# Mutating a helical minibinder against a Micromonospora cAMP-binding domain

The target was a Micromonospora cAMP-binding domain of CRP or of a regulatory subunit of cAMP-dependent protein kinases.

Target sequence: MSAEERAELQQLGIPVNLAAGTVLFSEGDTTTHAVLIKEGQVKVVSTGPQGQEVVLATRGPSEVVGEMAPLDGRPRSATVVAVTPVEGAIVSADLFNAFLDRHPRVMRFLLLQVAQRLRDADHRRVDLATLTVGARVAATLLELAGLDPRNPDQAEAHPIPDISQTELAGYVGASREAVAKVLRELRTKKIITTGRRSIVIDDVPALAALTRMNM

Starting binder: MSEELKEMLKKYYKSYILKKVVKILMKRLKKYAKENGEEDDELDDLLDYIDDVIDEFDAAFKALIELLEQ

Structure prediction before any mutation:
């Protein structure tokens, strides 16, 4: 934002001063205002799958937070918390949208920022693209045995020594229980043999076929 | 529906909301450029980048929908 754009947005807003630790927005709130930061730092956080705090971004002077709700009219998508004392301006949704319509350069900047957040969620896209724990386990086992899951015929599989189910679950990105279930199925089908902290691939073509399940 | 699939759907719903905001901003920028005669190479480059991001999301979402139909 140019100095002129910041000054205009500041004039449209109501001044605010917030102590460190103040929650500006809570995820799920139905408020729709945006906040221009003049001084201080905030963090943008969400709740991860295990209930943990995931920091999505930090924002500082001359930046706007809470911009999604005035754009789409939906509940707040993330929580915003002051890390330091914050001086800023609260801008209504109507005034913020009118400001964006007068300043396409700011709108281009926001578009790029939201698109980057969409791309940064890429891990969710990869998870869906593989869709089954079985396909991920199969691909991982082939790689650990020294094979390319796409071209397993290029080399001989070697035994996979010194791996626990917990370690394999880490490579796969799945729960230990889900991996254990897949390994049991592979053993039952005689595709693998398991020993004490070891895995031998008995049927490379069958294991490779599992990697191609909608990948 | 497995619990793993339900959690994947929740994650994709948040990303789907981001995609909708991206499309809202694209539409407003295109309207402004048309109404003010402000078409340029920088806007075209930005829109091409955004199309790539949307295509990546749509491919992943299609895979999810195909799973749900099983």
């Amino acid at each position: 934002m140019s100095a002129e754009e910041r000054a205009e947005l500041q004039q449209l807003g109501i001044p605010v001063n917030l102590a460190a630790g103040t929650v500006l927005f809570s995820e799920g709130d139905t408020t729709t205002h945006a906040v221009l930061i003049k001084e201080g730092q905030v963090k943008v956080v969400s709740t991860g799958p295990q209930g943990q705090e995931v920091v999505l971004a930090t924002r500082g002077p001359s930046e706007v937070v809470g911009e999604m709700a005035p754009l789409d009219g939906r509940p707040r998508s993330a929580t915003v918390v002051a890390v330091t004392p914050v001086e800023g301006a609260i801008v209504s949704a109507d005034l913020f949208n009118a400001f964006l319509d007068r300043h396409p350069r700011v709108m281009r900047f926001l578009l790029l920022q939201v698109a980057q957040r969409l791309r940064d969620a890429d891990h969710r896209r990869v998870d869906l693209a593989t869709l089954t724990v079985g396909a991920r386990v199969a691909a991982t086992l082939l790689e650990l045995a020294g094979l390319d899951p796409r071209n397993p015929d290029q080399a001989e599989a070697h035994p996979i020594p010194d791996i626990s189910q917990t370690e394999l679950a880490g490579y796969v990105g799945a729960s230990r229980e889900a991996v254990a279930k897949v390994l049991r199925e592979l053993r039952t089908k005689k595709i693998i043999t398991t020993g004490r902290r070891s895995i031998v691939i008995d049927d490379v073509p069958a294991l490779a076929a599992l990697t191609r399940m909608n990948m | 529906m497995s619990e793993e699939l339900k959690e994947m759907l929740k994650k994709y719903y948040k990303s789907y909301i981001l995609k909708k905001v991206v499309k809202i901003l694209m539409k407003r920028l295109k309207k402004y450029a048309k109404e003010n005669g402000e078409e340029d190479d920088e806007l075209d480059d930005l829109l091409d980048y955004i199309d790539d991001v949307i295509d990546e999301f749509d491919a992943a979402f299609k895979a999810l929908i195909e799973l749900l139909e099983q």

All structures and binding effects described here were computed, and none was measured.

## The first helix and the target's nonpolar face

The first design carried K19A, at a lysine in the binder's first helix that lay against target Leu118. As a result of this mutation, a great deal of predicted affinity was lost. Alanine hardly reached Leu118, and the binder shifted, with its Met8 leaving target Leu128 and its Leu43 and Leu46 leaving target Arg108. The long hydrocarbon stem of lysine probably helped to seat the helix. The starting sequence remained the working design.

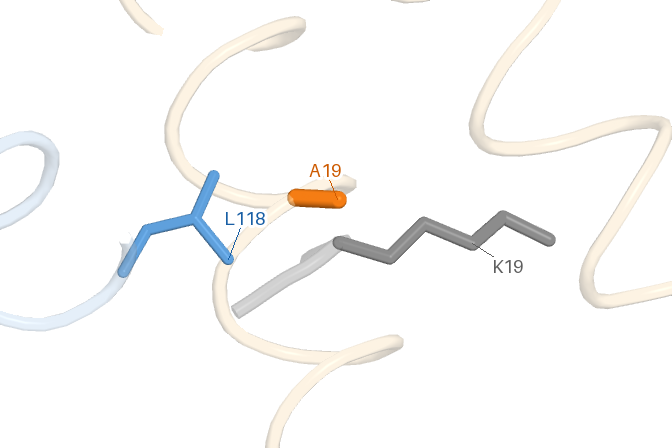
K19A beside target Leu118, with the old binder laid onto the new pose, the old side chain in gray, the new one in orange and the target in blue. Only one of the repeated predictions is pictured each time, with dashes for its possible hydrogen bonds; only those that persist from model to model count as bonds in the text.

L29F was evaluated next, at a binder leucine that sat among target Pro104, Met107, Arg108 and Leu111. This design was predicted to bind more weakly than the working design. Phenylalanine kept only Pro104 and Arg108. Binder Leu25 also lost target Met107, binder Asp40 its salt bridge to target Arg108, and binder Tyr13 its hydrogen bond to target Arg74. A flat, rigid ring apparently fitted this site less well than leucine's forked tip.

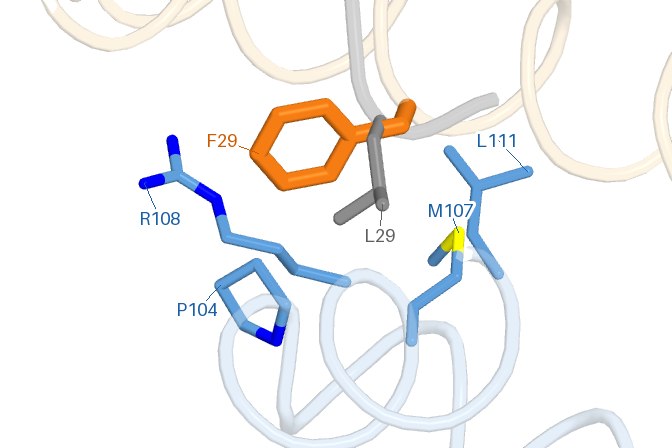
L29F among target Pro104, Met107, Arg108 and Leu111.

L29E put an acid in place of the same leucine, between target Pro104 and Leu111. Predicted binding went sharply downward. The binder could no longer be placed on the target with confidence, so there were no new contacts to read. Although target Arg108 offered an opposite charge nearby, the cost of burying a carboxylate among nonpolar groups probably outweighed it. The binder kept Leu29.

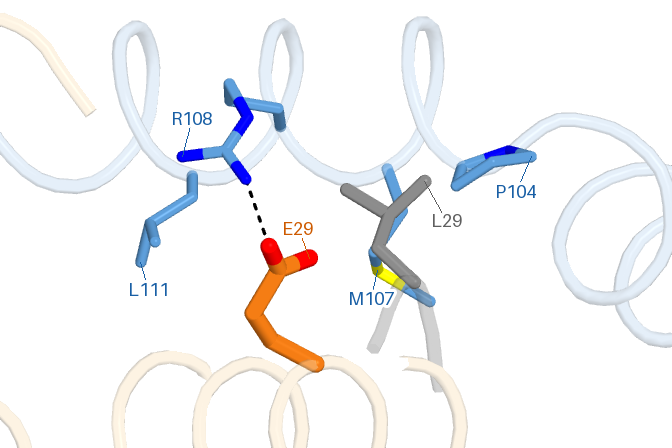
L29E with target Pro104, Met107, Arg108 and Leu111.

## Both helices, from target Leu111 to Arg125

In the binder's second helix, I50S replaced an isoleucine that rested on target Leu111. With this mutation, the modelled binder appeared to hold the target more tightly, and it became the working design. Ser50 only grazed target Leu111 and Ala115, but contacts changed elsewhere. Binder Tyr49 reached target Ala115, binder Ser15 hydrogen-bonded to target Arg125, and binder Lys11 moved from target Arg124 to Arg125. Binder Ile17 and Ala60 let go of target Arg74 and Arg125, respectively. The smaller side chain may have allowed the helices to settle more favorably.

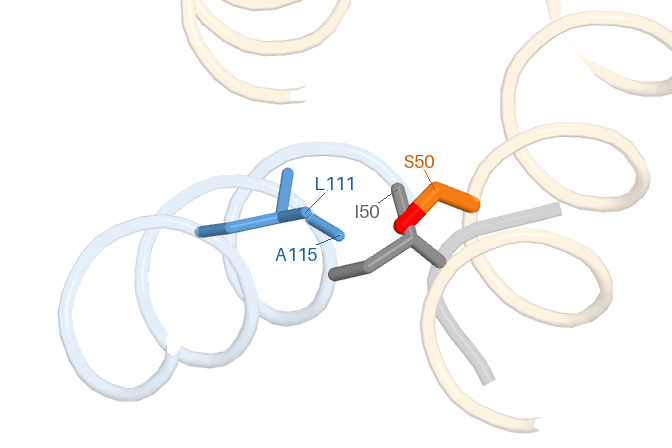
I50S next to target Leu111 and Ala115.

The next design combined K11S, V22I and L43F. Binder Lys11 had touched target Arg125 and Leu128, binder Val22 had sat on target Leu111, Val114 and Ala115, and binder Leu43 had leaned on target Arg108. Introducing the three mutations increased predicted affinity, and all joined I50S in the working design.

Ser11 hydrogen-bonded to target Arg125 through both backbone and side chain, Ile22 added target Leu118 to valine's contacts, and Phe43 stayed on target Arg108. Binder Met8, Ile17 and Val53 also picked up target Arg125, Arg74 and Ala115, respectively. The new hydrogen bonds and the fuller nonpolar packing were both plausible contributors, but no mutation was tested alone.

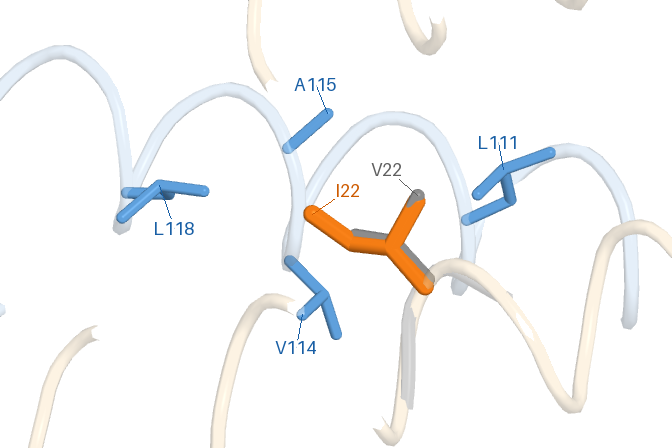
V22I against target Leu111, Val114, Ala115 and Leu118.

Y32L, E56L and F57W came together. Binder Tyr32 had rested on target Pro104 and binder Phe57 on target Leu118, while binder Glu56 had formed a salt bridge with target Arg119, close to the like charge of target Asp122. According to the prediction, these mutations made the binder far worse at holding the target, and they were dropped. No reliable bound arrangement emerged. Lost polarity at position 56 or crowding by the tryptophan could have contributed, though the effects could not be separated.

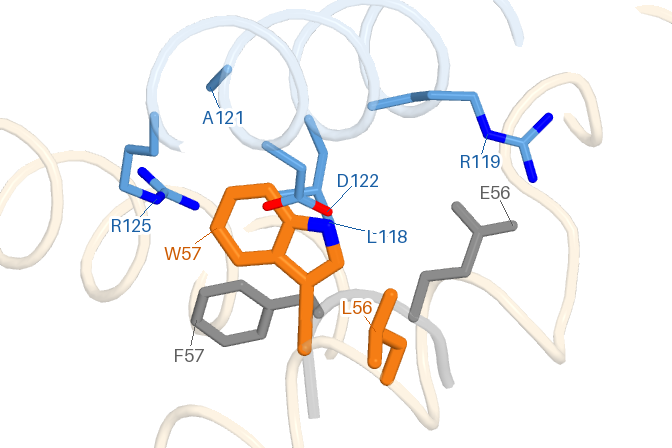
F57W and E56L laid onto the earlier design's pose, with target Leu118, Arg119, Ala121, Asp122 and Arg125.

S11W replaced the binder serine that hydrogen-bonded to target Arg125. As a result, some predicted affinity was lost, and Ser11 stayed. Tryptophan still touched Arg125 and spread across target Ser46, Thr47, Gly48, Val54 and Leu56, but the hydrogen bonds were gone. The broader contact apparently did not make up for well-placed polar partners for the arginine.

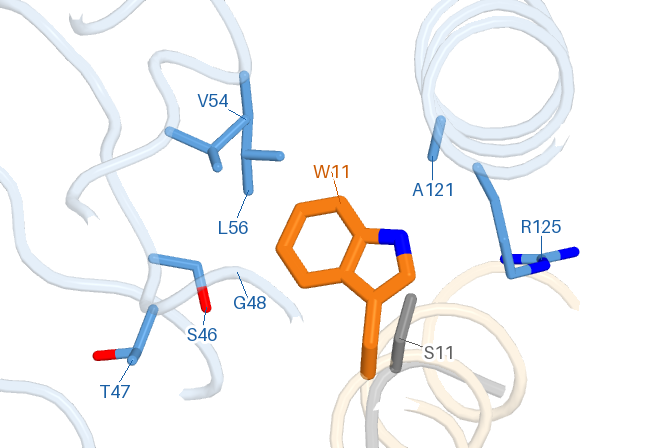
S11W with target Ser46, Thr47, Gly48, Val54, Leu56, Ala121 and Arg125.

K14Q, Y32R and V53I were evaluated as a set. Binder Lys14 had made a salt bridge to target Glu27 and a hydrogen bond to target Ser46, binder Tyr32 had touched target Pro104, and binder Val53 had met target Ala115, Leu118 and Arg119. This design was predicted to bind about as strongly as the working design and was not carried forward.

Gln14 kept the hydrogen bond but lost the salt bridge, which binder Lys10 took over. Arg32 stayed on Pro104 and added a hydrogen bond to the backbone of target Asp101, while Ile53 had the same partners as valine. Binder Glu7 and Lys10 also gained hydrogen bonds, and binder Tyr49 lost its packing against target Gln116. These exchanges may have roughly cancelled, since exposed hydrogen bonds compete with water and often add little.

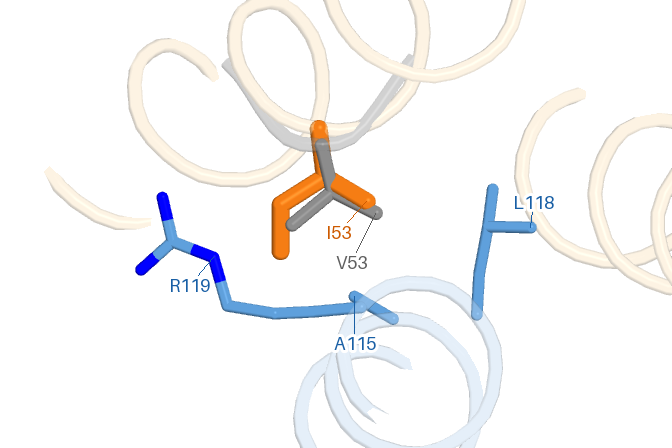
V53I beside target Ala115, Leu118 and Arg119.

## The patches around target Pro104 and Arg119

L29H changed the binder leucine lodged among target Pro104, Met107, Arg108 and Leu111. The direction of computed binding was steeply downward, and the leucine was retained. The complex was too uncertain for contacts to be assigned. Histidine is both flat and polar, so it may have combined phenylalanine's awkward shape with some of glutamate's cost of burial.

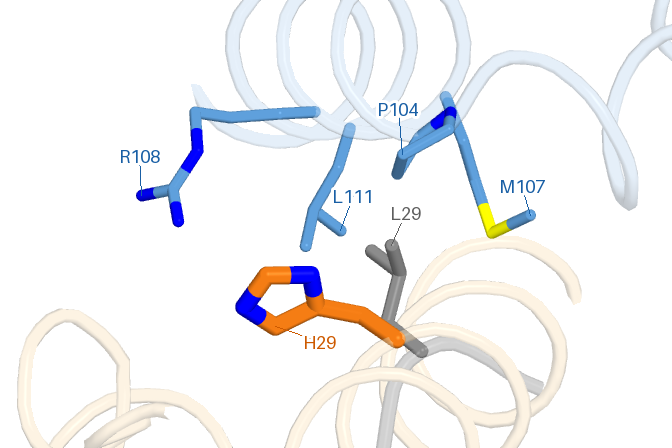
L29H among target Pro104, Met107, Arg108 and Leu111.

E56F replaced the binder glutamate that paired with target Arg119 near target Asp122. With this mutation, the binder appeared in the prediction to bind far less tightly, and the working design stood. It had no dependable position on the target. Either the missing salt bridge or the arrival of a bulky nonpolar ring among charged residues could have been responsible, and this design alone could not distinguish them.

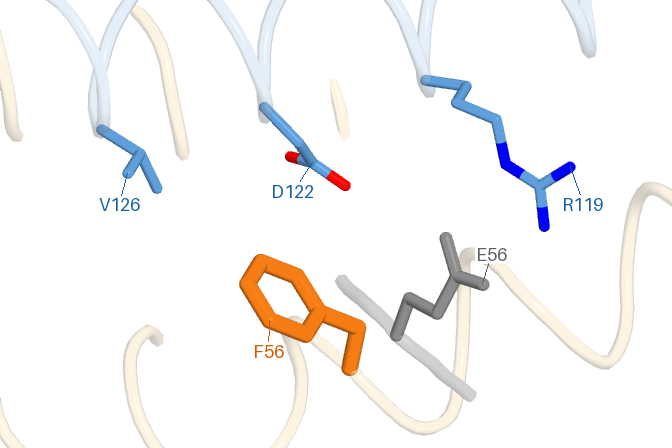
E56F laid onto the earlier design's pose, near target Arg119, Asp122 and Val126.

I22V, I24V and L29N all fell in the binder's first helix. Ile22 had touched target Leu111, Val114, Ala115 and Leu118, Ile24 had touched target Asp72, and Leu29 had filled the site by target Pro104 and Met107. Introducing the set greatly decreased predicted affinity, and none of it was kept. No trustworthy complex was obtained. Asparagine was the likeliest culprit, given the other polar replacements of Leu29 and the earlier tolerance of Val22, but it was not isolated.

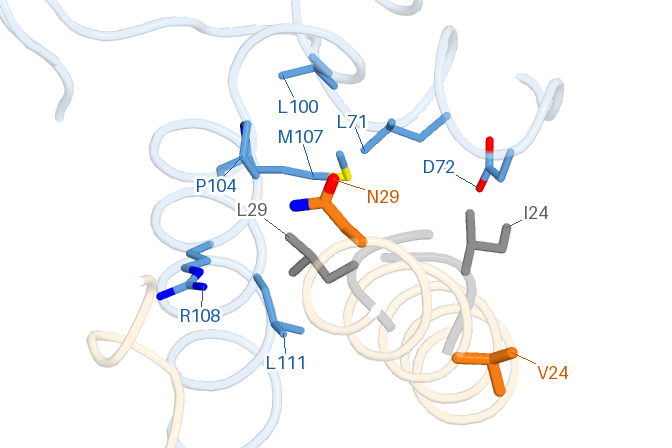
L29N and I24V laid onto the earlier design's pose, with target residues including Asp72, Pro104, Met107, Arg108 and Leu111.

E56Q exchanged the binder's acid near target Arg119 and Asp122 for an amide. According to the prediction, this made the binder no better or worse at holding the target, so Glu56 remained. Gln56 made no salt bridge and only brushed Asp122. Binder Tyr49 traded packing for a hydrogen bond at target Gln116, and binder Val53 lost target Ala115. The salt bridge thus looked dispensable, perhaps because repulsion from Asp122 disappeared with it. That pointed to bulk or nonpolar character as phenylalanine's problem here.

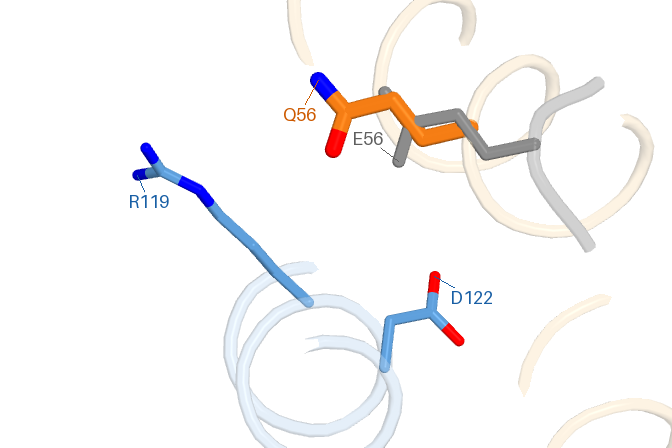
E56Q with target Arg119 and Asp122.

Y32S removed the binder ring that lay on target Pro104. Predicted binding moved in neither direction to speak of, and the working design was unchanged. Serine scarcely reached the proline, which suggested that the ring's contact had been worth little, although it lay just one helical turn from binder Leu29.

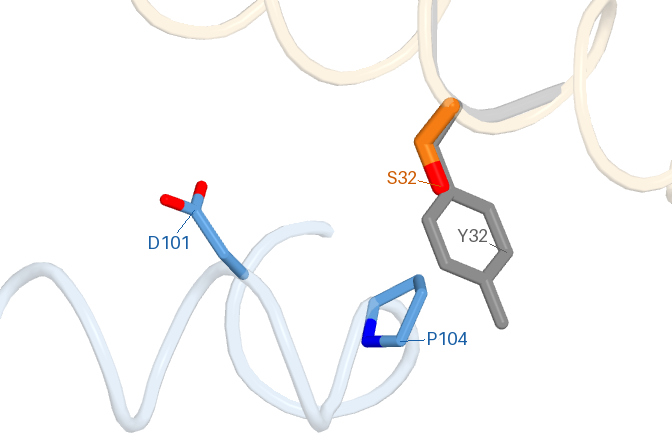
Y32S near target Asp101 and Pro104.

## The middle of the interface and its flanks

Another design carried Y12T, I22N and D40N. Binder Tyr12 had leaned on target Arg125, binder Ile22 had covered target Leu111, Val114, Ala115 and Leu118, and Asp40 in the binder's loop had paired with target Arg108. As a result of these mutations, much of the computed affinity was lost, and they were discarded.

Thr12 hardly met Arg125, Asn22 lost Leu118 while keeping its other neighbors, and Asn40 made no lasting contact. Binder Met8 gained target Ala129, and binder Glu7 left target Pro49. An amide pressed against nonpolar side chains was probably costly, but the lost ring and salt bridge could have shared the blame.

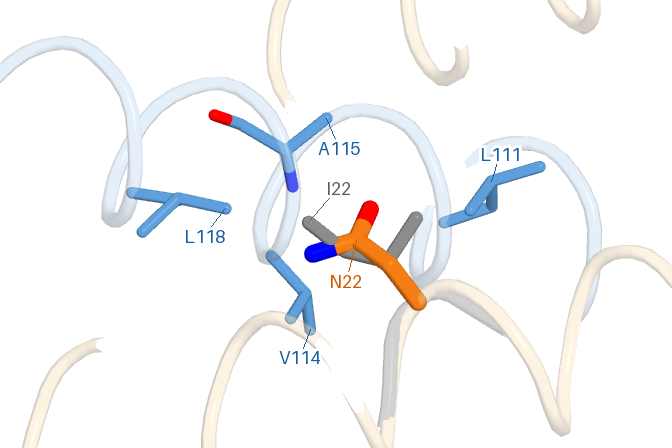
I22N with target Leu111, Val114, Ala115 and Leu118, the old binder laid onto the new pose.

V21Y, I22W and F43W each enlarged a binder side chain. Val21 had sat among target Met68, Leu71, Asp72 and Val114, Ile22 on the target helix from Leu111 to Leu118, and Phe43 on target Arg108. Introducing them sharply decreased modelled affinity, and the working design stood. The prediction gave no convincing placement. Large rings at adjacent, closely packed positions 21 and 22 probably held the helix off the target, although a part for Trp43 could not be excluded.

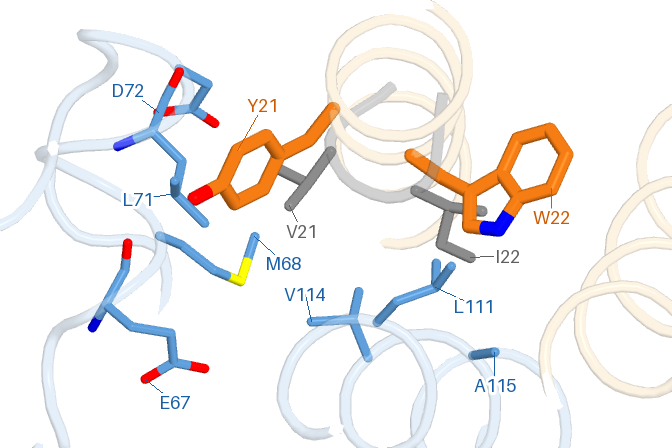
V21Y and I22W laid onto the earlier design's pose, with target residues including Met68, Leu71, Asp72, Leu111 and Val114.

E69N altered a glutamate near the binder's C-terminus that had no persistent contact with the target. According to the prediction, the binder held the target about as well as before, and the mutation was not adopted. Asparagine found no steady partner either, so the position presumably lay too far from the interface to matter.

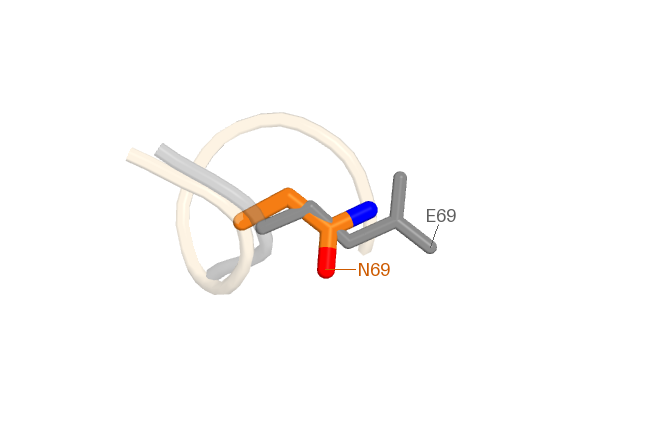
E69N with the old binder laid onto the new pose and no target residue close enough to be drawn.

Y32N put a small amide in place of the binder tyrosine on target Pro104. As a result, predicted affinity was neither appreciably gained nor lost, and Tyr32 stayed. Asparagine still touched the proline. Together with the serine result, this suggested that the position needed neither an aromatic ring nor much bulk.

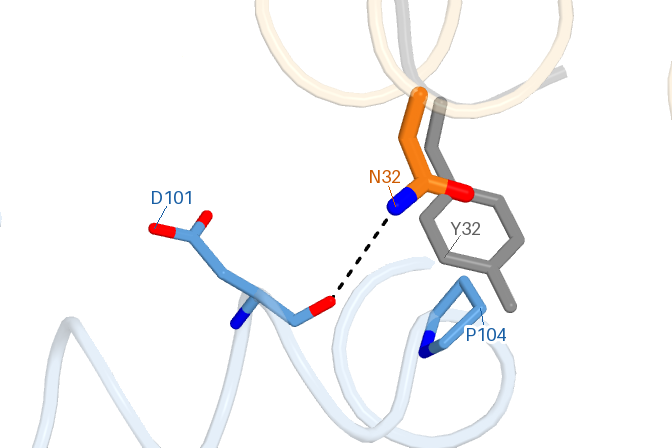
Y32N beside target Asp101 and Pro104.

E7I, L29V and E56A were evaluated together. Binder Glu7 had touched target Pro49, binder Leu29 had met target Pro104, Met107, Arg108 and Leu111, and binder Glu56 had paired with target Arg119. This design was predicted to bind far more weakly than the working design and was set aside. Its placement was too doubtful to show contacts. Valine, shorter than leucine and less at home in a helix, may have underfilled the site, but either accompanying mutation could also have contributed.

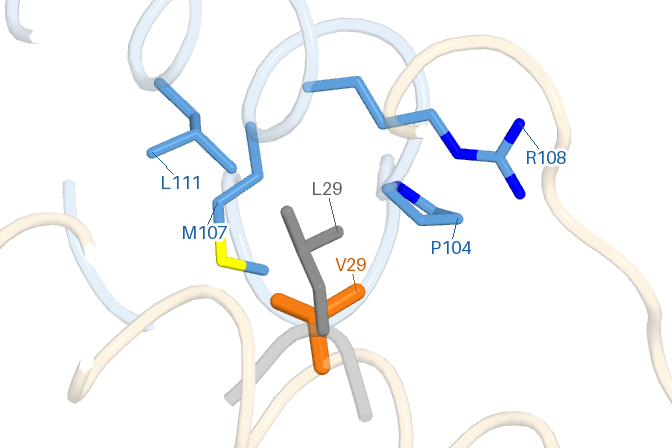
L29V laid onto the earlier design's pose, with target Pro104, Met107, Arg108 and Leu111.

## The interface as a whole

The best design overall carried K11S, V22I, L43F and I50S. It was predicted to bind far better than the starting binder, and its interface was modelled with confidence.

Final sequence: MSEELKEMLKSYYKSYILKKVIKILMKRLKKYAKENGEEDDEFDDLLDYSDDVIDEFDAAFKALIELLEQ

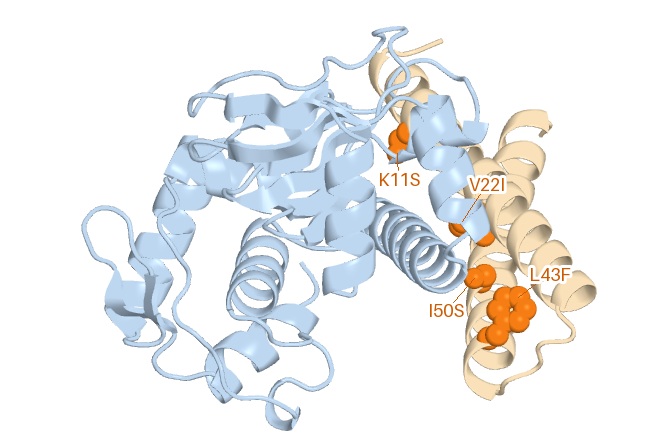
The whole final complex, with the target in pale blue, the binder in pale orange and the side chains that differ from the start as orange spheres.

The predictions favored a closely fitted aliphatic ridge on the binder's first helix, made of Leu18, Val21, Ile22, Leu25 and Leu29. It covered target Met68 and Leu71 and the target's helical face from Pro104 to Leu118, with binder Leu46, Tyr49, Val53 and Phe57 alongside. Within the binder, leucine outperformed every replacement tried at position 29, and valine or isoleucine suited position 22. Designs that put rings or polar groups into this ridge all fared worse. Shortening binder Lys19 was also costly in the starting design, although it was not among the final contacts, whereas serine was favored over isoleucine at position 50.

Around the ridge, the predictions favored polar partners for the target's arginines. Binder Ser11 and Ser15 hydrogen-bonded to target Arg125, and binder Asp40 paired with target Arg108. Near target Arg119, binder position 56 accepted glutamate or glutamine, while every design with a nonpolar residue there fared far worse. Binder positions 32 and 69 tolerated small polar replacements without predicted gain. The changes to avoid, on these predictions, were polarity or aromatic bulk in the ridge and large nonpolar side chains at binder positions 11 and 56.